A tyrosine on a helix near the N-terminus marks this site on the bacterial UPF0102 protein CAAU_1667. Charged and aliphatic residues share its helix, and a strand runs nearby.

Target sequence: MFNKKKLGYLGEEIASRYLINKGYLIIQKNFRTKFGEIDIIARDGRYLVFVEVKLRKSLNLGYPREAVDYYKQQRIRNLANLYLAKKRIKDAFIRFDVVEIMLDENENVKSIYLIQNAFE

Starting antibody Fv: VH: QVQLVQSGAEVKKPGSSVKVSCKASGGTSSIALVHWVRQAPGQGLEWMGGIIPNLNIADYNQRFKGRVTITADESTSTAYMELSSLRSEDTAVYYCARTDFPLSSDTLDDYWGQGTLVTVSS VL: DIVMTQTPLSLSVTPGQPASISCRSSQSLGLDSDPIYLHWYLQKPGQSPQLLIYFASDRASGVPDRFSGSGSGTDFTLKISRVEAEDVGVYYCMQEYQSPITFGQGTKLEIK

Predicted complex (target, then binder):
Amino acid sequence: MFNKKKLGYLGEEIASRYLINKGYLIIQKNFRTKFGEIDIIARDGRYLVFVEVKLRKSLNLGYPREAVDYYKQQRIRNLANLYLAKKRIKDAFIRFDVVEIMLDENENVKSIYLIQNAFE
Amino acid sequence: QVQLVQSGAEVKKPGSSVKVSCKASGGTSSIALVHWVRQAPGQGLEWMGGIIPNLNIADYNQRFKGRVTITADESTSTAYMELSSLRSEDTAVYYCARTDFPLSSDTLDDYWGQGTLVTVSS
Amino acid sequence: DIVMTQTPLSLSVTPGQPASISCRSSQSLGLDSDPIYLHWYLQKPGQSPQLLIYFASDRASGVPDRFSGSGSGTDFTLKISRVEAEDVGVYYCMQEYQSPITFGQGTKLEIK
Repeated sequence: MFNKKKLGYLGEEIASRYLINKGYLIIQKNFRTKFGEIDIIARDGRYLVFVEVKLRKSLNLGYPREAVDYYKQQRIRNLANLYLAKKRIKDAFIRFDVVEIMLDENENVKSIYLIQNAFE
Repeated sequence: QVQLVQSGAEVKKPGSSVKVSCKASGGTSSIALVHWVRQAPGQGLEWMGGIIPNLNIADYNQRFKGRVTITADESTSTAYMELSSLRSEDTAVYYCARTDFPLSSDTLDDYWGQGTLVTVSS
Repeated sequence: DIVMTQTPLSLSVTPGQPASISCRSSQSLGLDSDPIYLHWYLQKPGQSPQLLIYFASDRASGVPDRFSGSGSGTDFTLKISRVEAEDVGVYYCMQEYQSPITFGQGTKLEIK
């Protein structure tokens, strides 16, 4: 469980499959730069969507659905702009979504929450 | 140790369907990725699709244009792949492959079934 | 689709000698950062494929340390430091960076 590579991989696979089931088209996973990364880039209808994935164990405390903090929002926003520039995309409808995955103690998926338009 | 046992070989006519099963036994993790991969005679490997059984949600290779349906039954630890509208070029060995994510391990656990030969002929 | 191109498609190696197999992707699979969604499989004669290397460089359980993987971006390499008779088979690289998952054409390794 404490292998960061496995947790990242698992979270992205669960979220990708969930988003496909919700009608998203996954464009790419793990958009990485030296300035940070975006977990999933997808299309939802006319929207180009930048998705943050949170994979957490369910505990009695530390369960609140926390907003992506302002600092992280700014980094994601900057990375999205970099993506648009690299792909020469103009006049796109942009949205930022969050997928929160909660695992129980037995490593079963307890819940998945999709928060569309989680920040601007 | 996990073992994947697939259903037996099948001979099919063009236009029909085939459904291959893949049963997992042994100490399996609760979260896994199951993939279906085929290999035509003398050819390489081709991914058909995959499923996370816990979610029962699949992703597919669009080359098959909706001819593939992948499902899972967690109560029997069995995954299924159904290929419809069979053609002679669908003659292949069909493999299931399972990647387990035991959270106490540093490694990925990868298991493959024995393969199922599907022959499509007139 | 991301196209995976392997070279060589066939090689014959004297036992005890090194071997090297190249895999190139049509798109970057990410730079030297974790994880790189590139894996290597071996299919021995008459057997199912088996995982050798995952995330470009991590050896799967039970894989001897004479096998090593490296690379990032579009260029990846599998090396066998000393080939043994049991290493005979077809080697495949595979990417899961984007759906659909795609494999290289395979590299057949034979003993000279």

Every structure and binding outcome here is a computer prediction, with nothing measured at the bench. Numbering runs sequentially along each chain. Antibody residues are marked heavy or light, and all others belong to the target.

## Heavy 108 and light 58

What happens with lysine in place of heavy Leu108 and leucine in place of light Asp58?

The candidate comes out behind the start in the prediction. Neither has a reliable pose, so contacts cannot explain these CDR-H3 and CDR-L2 changes. The start remains the working design.

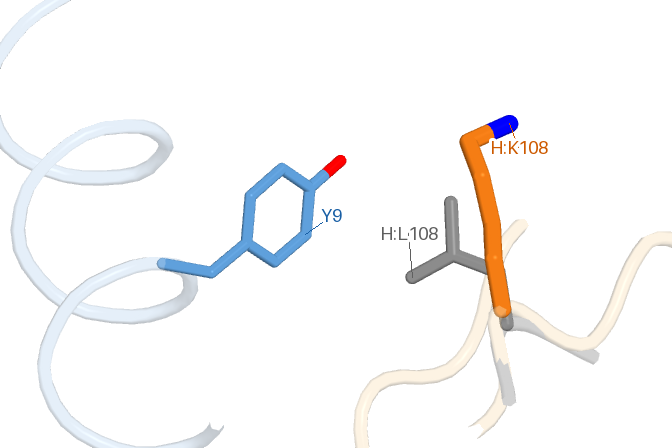
Lysine (orange) in place of heavy Leu108 (gray) is shown with target Tyr9 (blue), the old binder overlaid on the new pose. Dashes in these pictures mark polar contacts in a single prediction; the description keeps to bonds found in a majority of the models.

## Heavy 52

How does histidine fare in place of heavy Ile52, in CDR-H2?

It is predicted to be deleterious and is dropped. The antibody's placement is still too uncertain to suggest why.

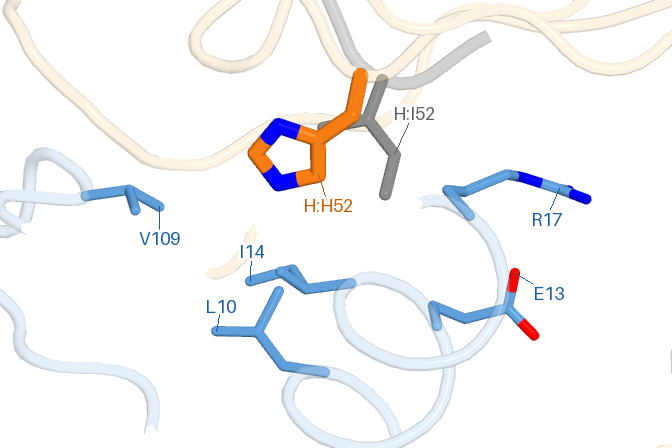
Histidine in place of heavy Ile52 appears with target Glu13, Ile14 and Arg17.

## Heavy 106

What about histidine in place of heavy Asp106?

Predicted affinity decreases, so the aspartate stays. CDR-H3 loses a negative charge, but there is no dependable pose in which to interpret that.

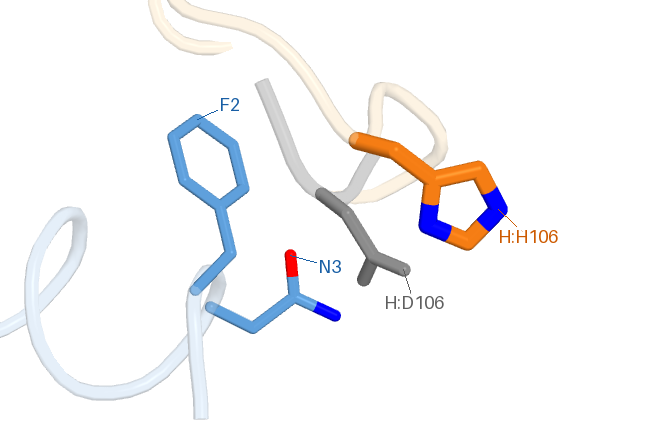
Histidine in place of heavy Asp106 is drawn with target Phe2 and Asn3.

## Heavy 57

What does leucine do in place of heavy Ile57?

It is predicted to be beneficial and enters the working design. The complex now has a credible pose, with this CDR-H2 leucine against Tyr18 and Asn21. The two side chains are isomers, so the position of the branch probably matters more than hydrophobicity.

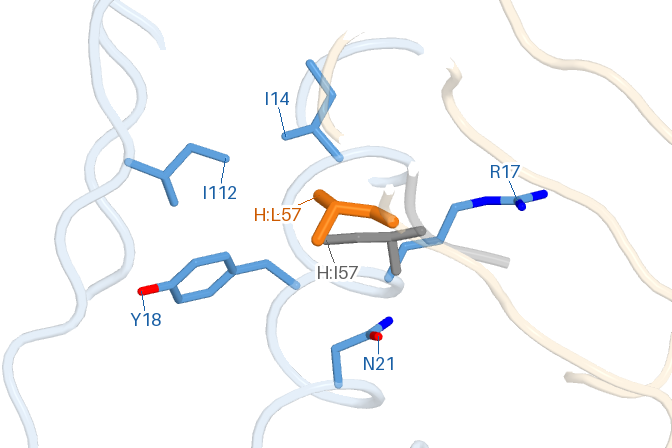
Leucine in place of heavy Ile57 is shown with target Arg17, Tyr18 and Asn21.

## Light 34

How does glycine in place of light Asp34 compare?

It is predicted to be neutral and is not kept. This CDR-L1 position gives up packing and a salt bridge with Lys5, plus a backbone hydrogen bond to Arg32. New heavy-chain contacts with Glu107 and Lys6 may compensate.

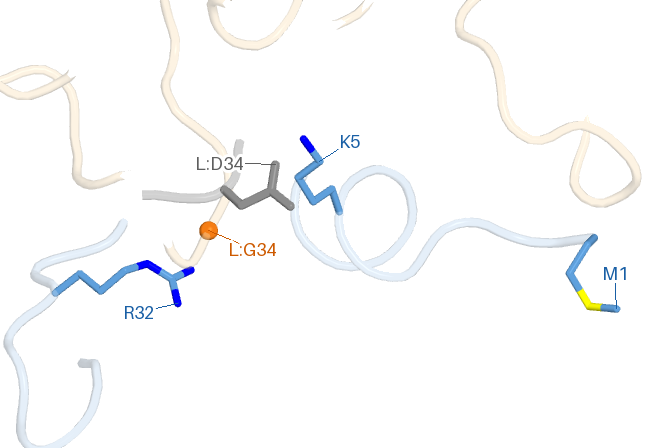
Glycine in place of light Asp34 appears with target Lys5 and Arg32.

## Heavy 55 and light 98

What follows from asparagine in place of heavy Leu55 and leucine in place of light Gln98?

Predicted affinity decreases sharply, and both are discarded. Heavy Leu55 rests on Ile14 and Val109, and light Gln98 hydrogen-bonds to the Ile27 backbone, whereas the candidate has no trustworthy pose. Polar asparagine may suit that hydrophobic patch poorly, though neither mutation is tested alone.

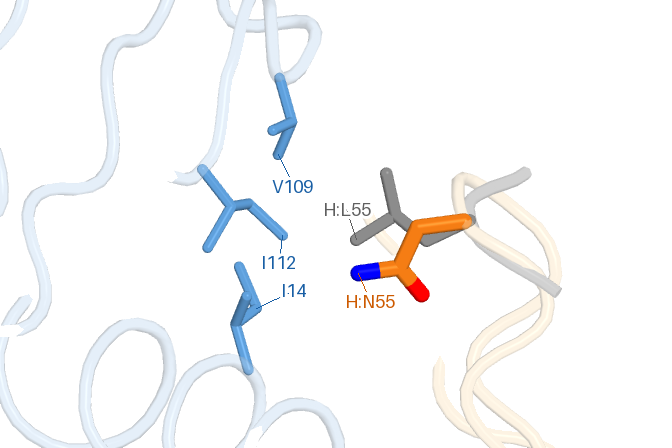
Asparagine in place of heavy Leu55 is overlaid on the earlier pose, with target Ile14, Val109 and Ile112.

## Heavy 31

How does arginine behave in place of heavy Ile31, in CDR-H1?

It is predicted to be very harmful and is left out. Isoleucine lies against Leu10 and Val109, and with arginine the pose becomes uncertain. A long, charged side chain probably fits badly among these nonpolar neighbours.

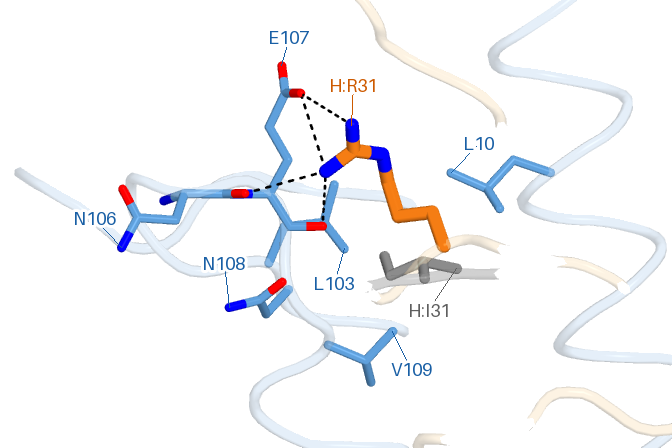
Arginine in place of heavy Ile31 is drawn with target Leu10, Glu107 and Val109.

## Heavy 55 and light 37

What comes of tyrosine in place of heavy Leu55 and histidine in place of light Tyr37?

Predicted affinity holds about level, and the working design stands. Heavy Tyr55 keeps Val109 and trades Ile14 for Ile112. Light His37 still contacts Tyr9 and Asn30 but loses Lys29 and the hydrogen bond to Glu12. Gains elsewhere, including a hydrogen bond from heavy Asn54 to target Asn108, may offset the losses.

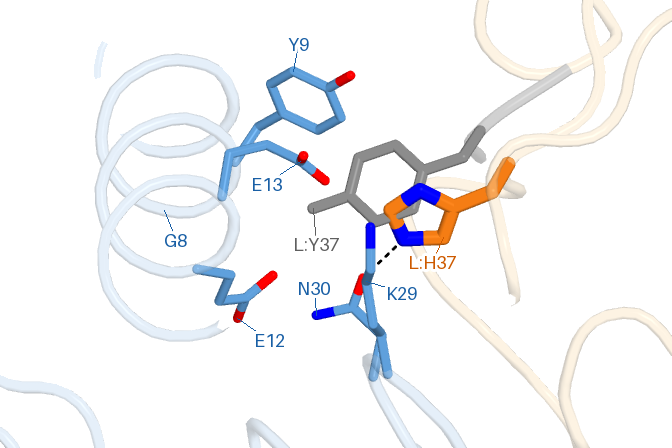
Histidine in place of light Tyr37 appears with target Tyr9, Glu12, Lys29 and Asn30.

## Heavy 31 and 50

What about leucine in place of heavy Ile31 with tyrosine in place of heavy Gly50?

The pair comes out far behind in the prediction and is dropped. The isoleucine touches Leu10 and Val109, and the glycine backbone hydrogen-bonds to Arg17, but the candidate cannot be placed reliably. A large ring replacing glycine could crowd the interface.

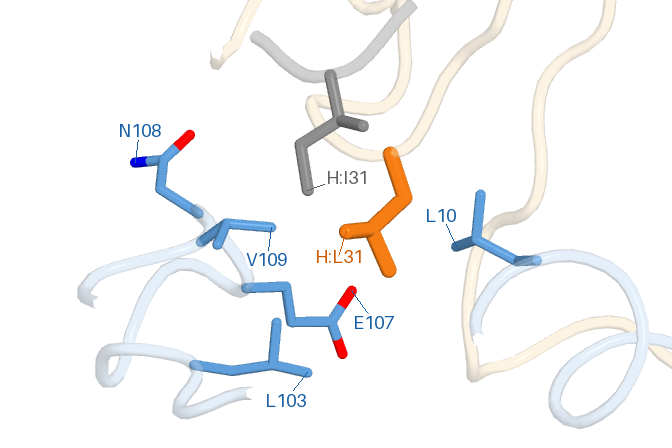
Leucine in place of heavy Ile31 is shown with target Leu10, Leu103 and Val109.

## Light 101

What is the effect of tyrosine in place of light Ile101, in CDR-L3?

Predicted affinity increases, and the mutation is carried forward. Isoleucine makes no lasting target contact, while tyrosine hydrogen-bonds to Glu13, so its reach and hydroxyl probably account for the gain. Heavy Leu103 also meets Phe2.

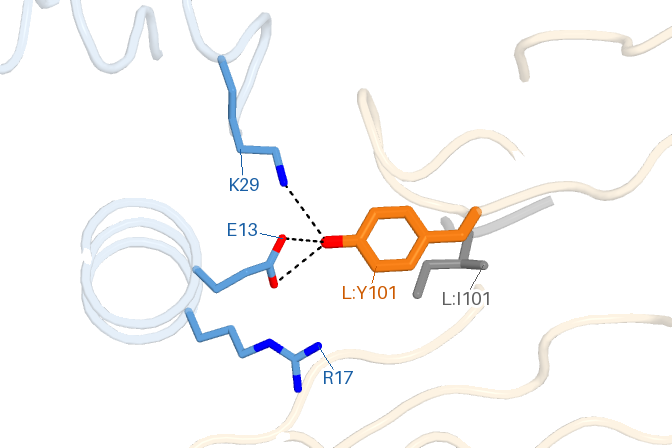
Tyrosine in place of light Ile101 is drawn with target Glu13, Arg17 and Lys29.

## Heavy 31 and 106

How do leucine in place of heavy Ile31 and threonine in place of heavy Asp106 fare?

They are predicted to be harmless but are not adopted. Leucine keeps Leu10 and adds target Leu103 and Glu107. Threonine retains the backbone hydrogen bond to Asn3 and touches Met1, while heavy Ala58 loses its bond to Asn21. Leucine's tolerance here points to heavy Tyr50 as the likelier problem earlier.

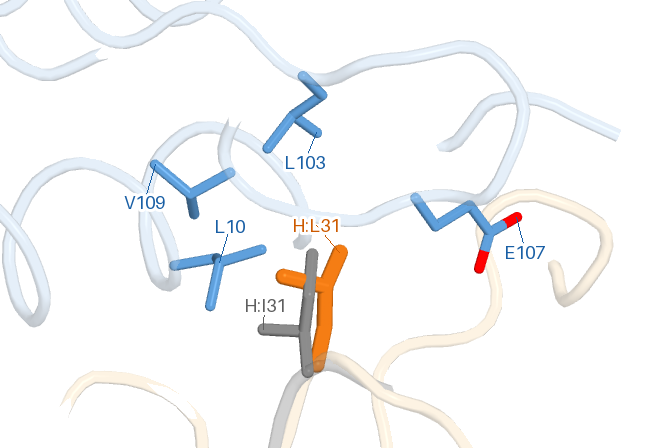
Leucine in place of heavy Ile31 appears with target Leu10, Leu103 and Glu107.

## Light 35 and 96

What happens with tyrosine in place of light Pro35 and aspartate in place of light Glu96?

The candidate comes out ahead in the prediction and becomes the working design. Proline offers a backbone hydrogen bond to Asn30. Tyrosine instead lies along Lys5, Gly8, Tyr9 and Glu12, hydrogen-bonding to Glu12 and the Gly8 backbone. The shorter aspartate preserves contacts with Tyr9 and Lys29 without the close approach to negatively charged Glu13. Either change could outweigh the losses, which include light Asp34's salt bridge to Lys5.

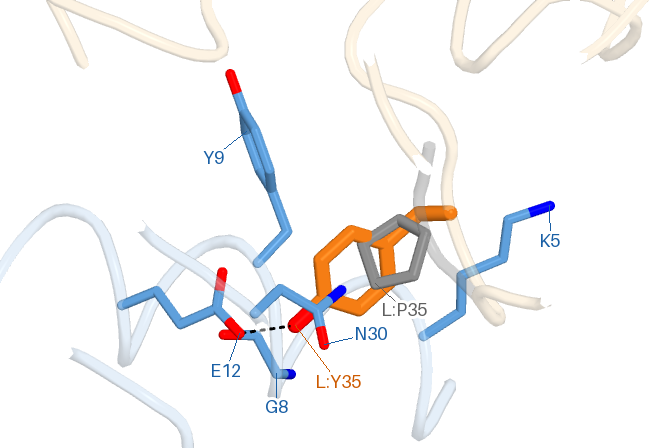
Tyrosine in place of light Pro35 is shown with target Lys5, Gly8, Tyr9 and Glu12.

## Heavy 52 and 101

Where do asparagine in place of heavy Ile52 and isoleucine in place of heavy Phe101 lead?

They are predicted to be strongly deleterious, and neither is kept. Heavy 52 exchanges packing against Ile14 and Arg17 for a hydrogen bond to Arg17. Heavy 101 holds Lys6 and Tyr9 but loses Leu10. Reduced nonpolar coverage of the helix is a plausible cause.

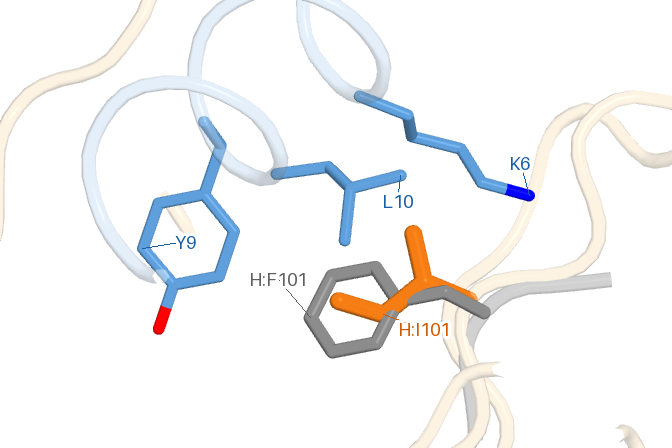
Isoleucine in place of heavy Phe101 is drawn with target Lys6, Tyr9 and Leu10.

## Heavy 51 and light 35

What results from glutamine in place of heavy Ile51 and glutamate in place of light Tyr35?

Predicted affinity decreases, so both are set aside. Heavy 51 only grazes Arg17 either way. Light Glu35 hydrogen-bonds to Tyr9 and Asn30 through backbone atoms but retains only Gly8 as a packing partner. Its charge also sits near Glu12, where repulsion is likely.

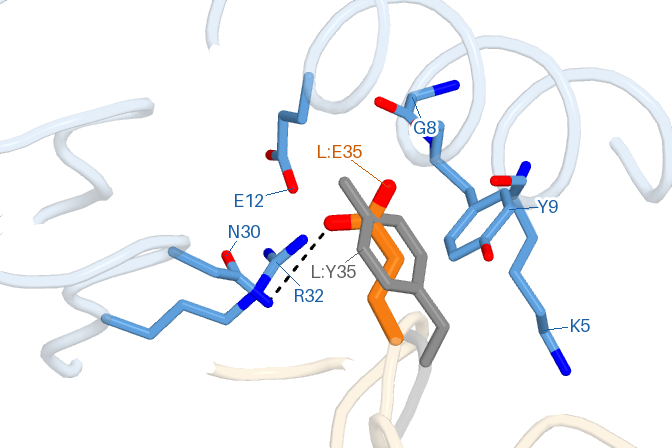
Glutamate in place of light Tyr35 appears with target Gly8, Tyr9, Glu12 and Asn30.

## Light 55

What does tyrosine do in place of light Phe55, in CDR-L2?

It comes out far behind in the prediction, and phenylalanine stays. The original ring nestles against Lys5 and Tyr9, and adding a hydroxyl leaves no convincing pose. That group may lack room or a hydrogen-bonding partner.

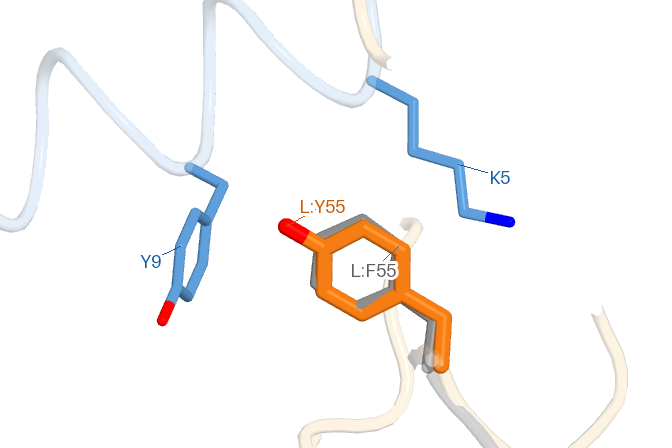
Tyrosine in place of light Phe55 is overlaid on the earlier pose, with target Lys5 and Tyr9.

## Heavy 101 and light 98

How does leucine fare in place of both heavy Phe101 and light Gln98?

The pair is predicted to be helpful and joins the working design. Heavy Leu101 keeps Lys6, Tyr9 and Leu10, the last of which isoleucine missed. Light Gln98 by now only brushes Ile27, whereas leucine settles against hydrophobic Ile26 and Ile27. Heavy Leu103 also gains Leu10. Better nonpolar packing may explain the result, though the credit cannot be divided.

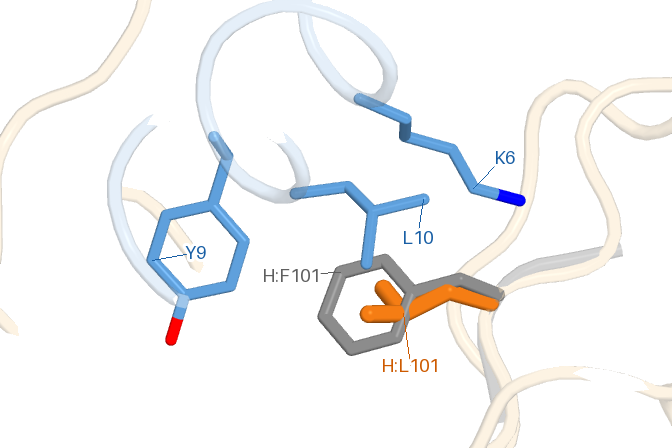
Leucine in place of heavy Phe101 is shown with target Lys6, Tyr9 and Leu10.

## Heavy 57 and light 55

What comes of serine in place of heavy Leu57 and tyrosine in place of light Phe55?

Predicted affinity decreases steeply, and neither is retained. Leucine covers Arg17, Tyr18 and Asn21, and phenylalanine covers Lys5 and Tyr9, but the candidate's pose is unresolved. Light Tyr55 alone is already predicted to be very harmful, so serine's share is unknown.

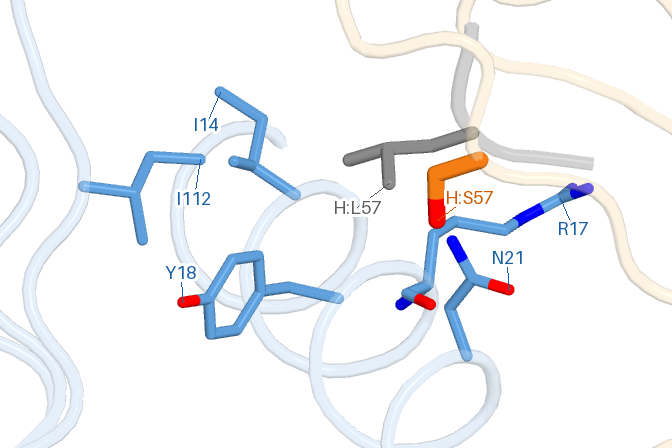
Serine in place of heavy Leu57 is drawn with target Arg17, Tyr18 and Asn21.

## What the target wants

The best design comes out far ahead of the start in the prediction, with a confidently modelled interface. It carries heavy Leu57 and Leu101, and light Tyr35, Asp96, Leu98 and Tyr101.

Its sequence: VH: QVQLVQSGAEVKKPGSSVKVSCKASGGTSSIALVHWVRQAPGQGLEWMGGIIPNLNLADYNQRFKGRVTITADESTSTAYMELSSLRSEDTAVYYCARTDLPLSSDTLDDYWGQGTLVTVSS VL: DIVMTQTPLSLSVTPGQPASISCRSSQSLGLDSDYIYLHWYLQKPGQSPQLLIYFASDRASGVPDRFSGSGSGTDFTLKISRVEAEDVGVYYCMQDYLSPYTFGQGTKLEIK

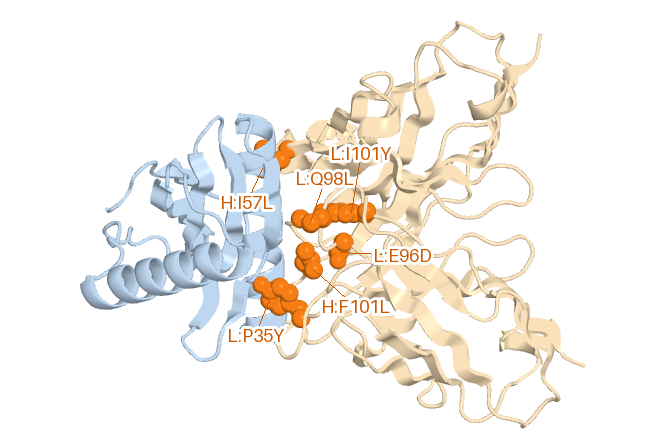
The whole complex shows the target in pale blue and the binder in pale orange, with side chains that differ from the start as orange spheres.

The predictions favor surrounding target Tyr9 with aromatic rings at light 35, 37 and 55, a short hydrogen-bonding aspartate at light 96, and leucine at heavy 101. They favor nonpolar side chains at heavy 31, 52, 55 and 57 along the helix from Leu10 to Asn21, at heavy 103 against Phe2 and Leu7, and at light 98 against Ile26 and Ile27. Tyrosines at light 37 and 101 supply hydrogen bonds to Glu12 and Glu13, while light Asp58 pairs with Lys5 and the CDR-H3 backbone holds Lys6.

The predictions argue against arginine at heavy 31, histidine at heavy 52 or 106, and a ring hydroxyl at light 55. Paired mutations suggest, less firmly, avoiding bulk at heavy 50, asparagine at heavy 52 or 55, and negative charge close to Glu12 or Glu13.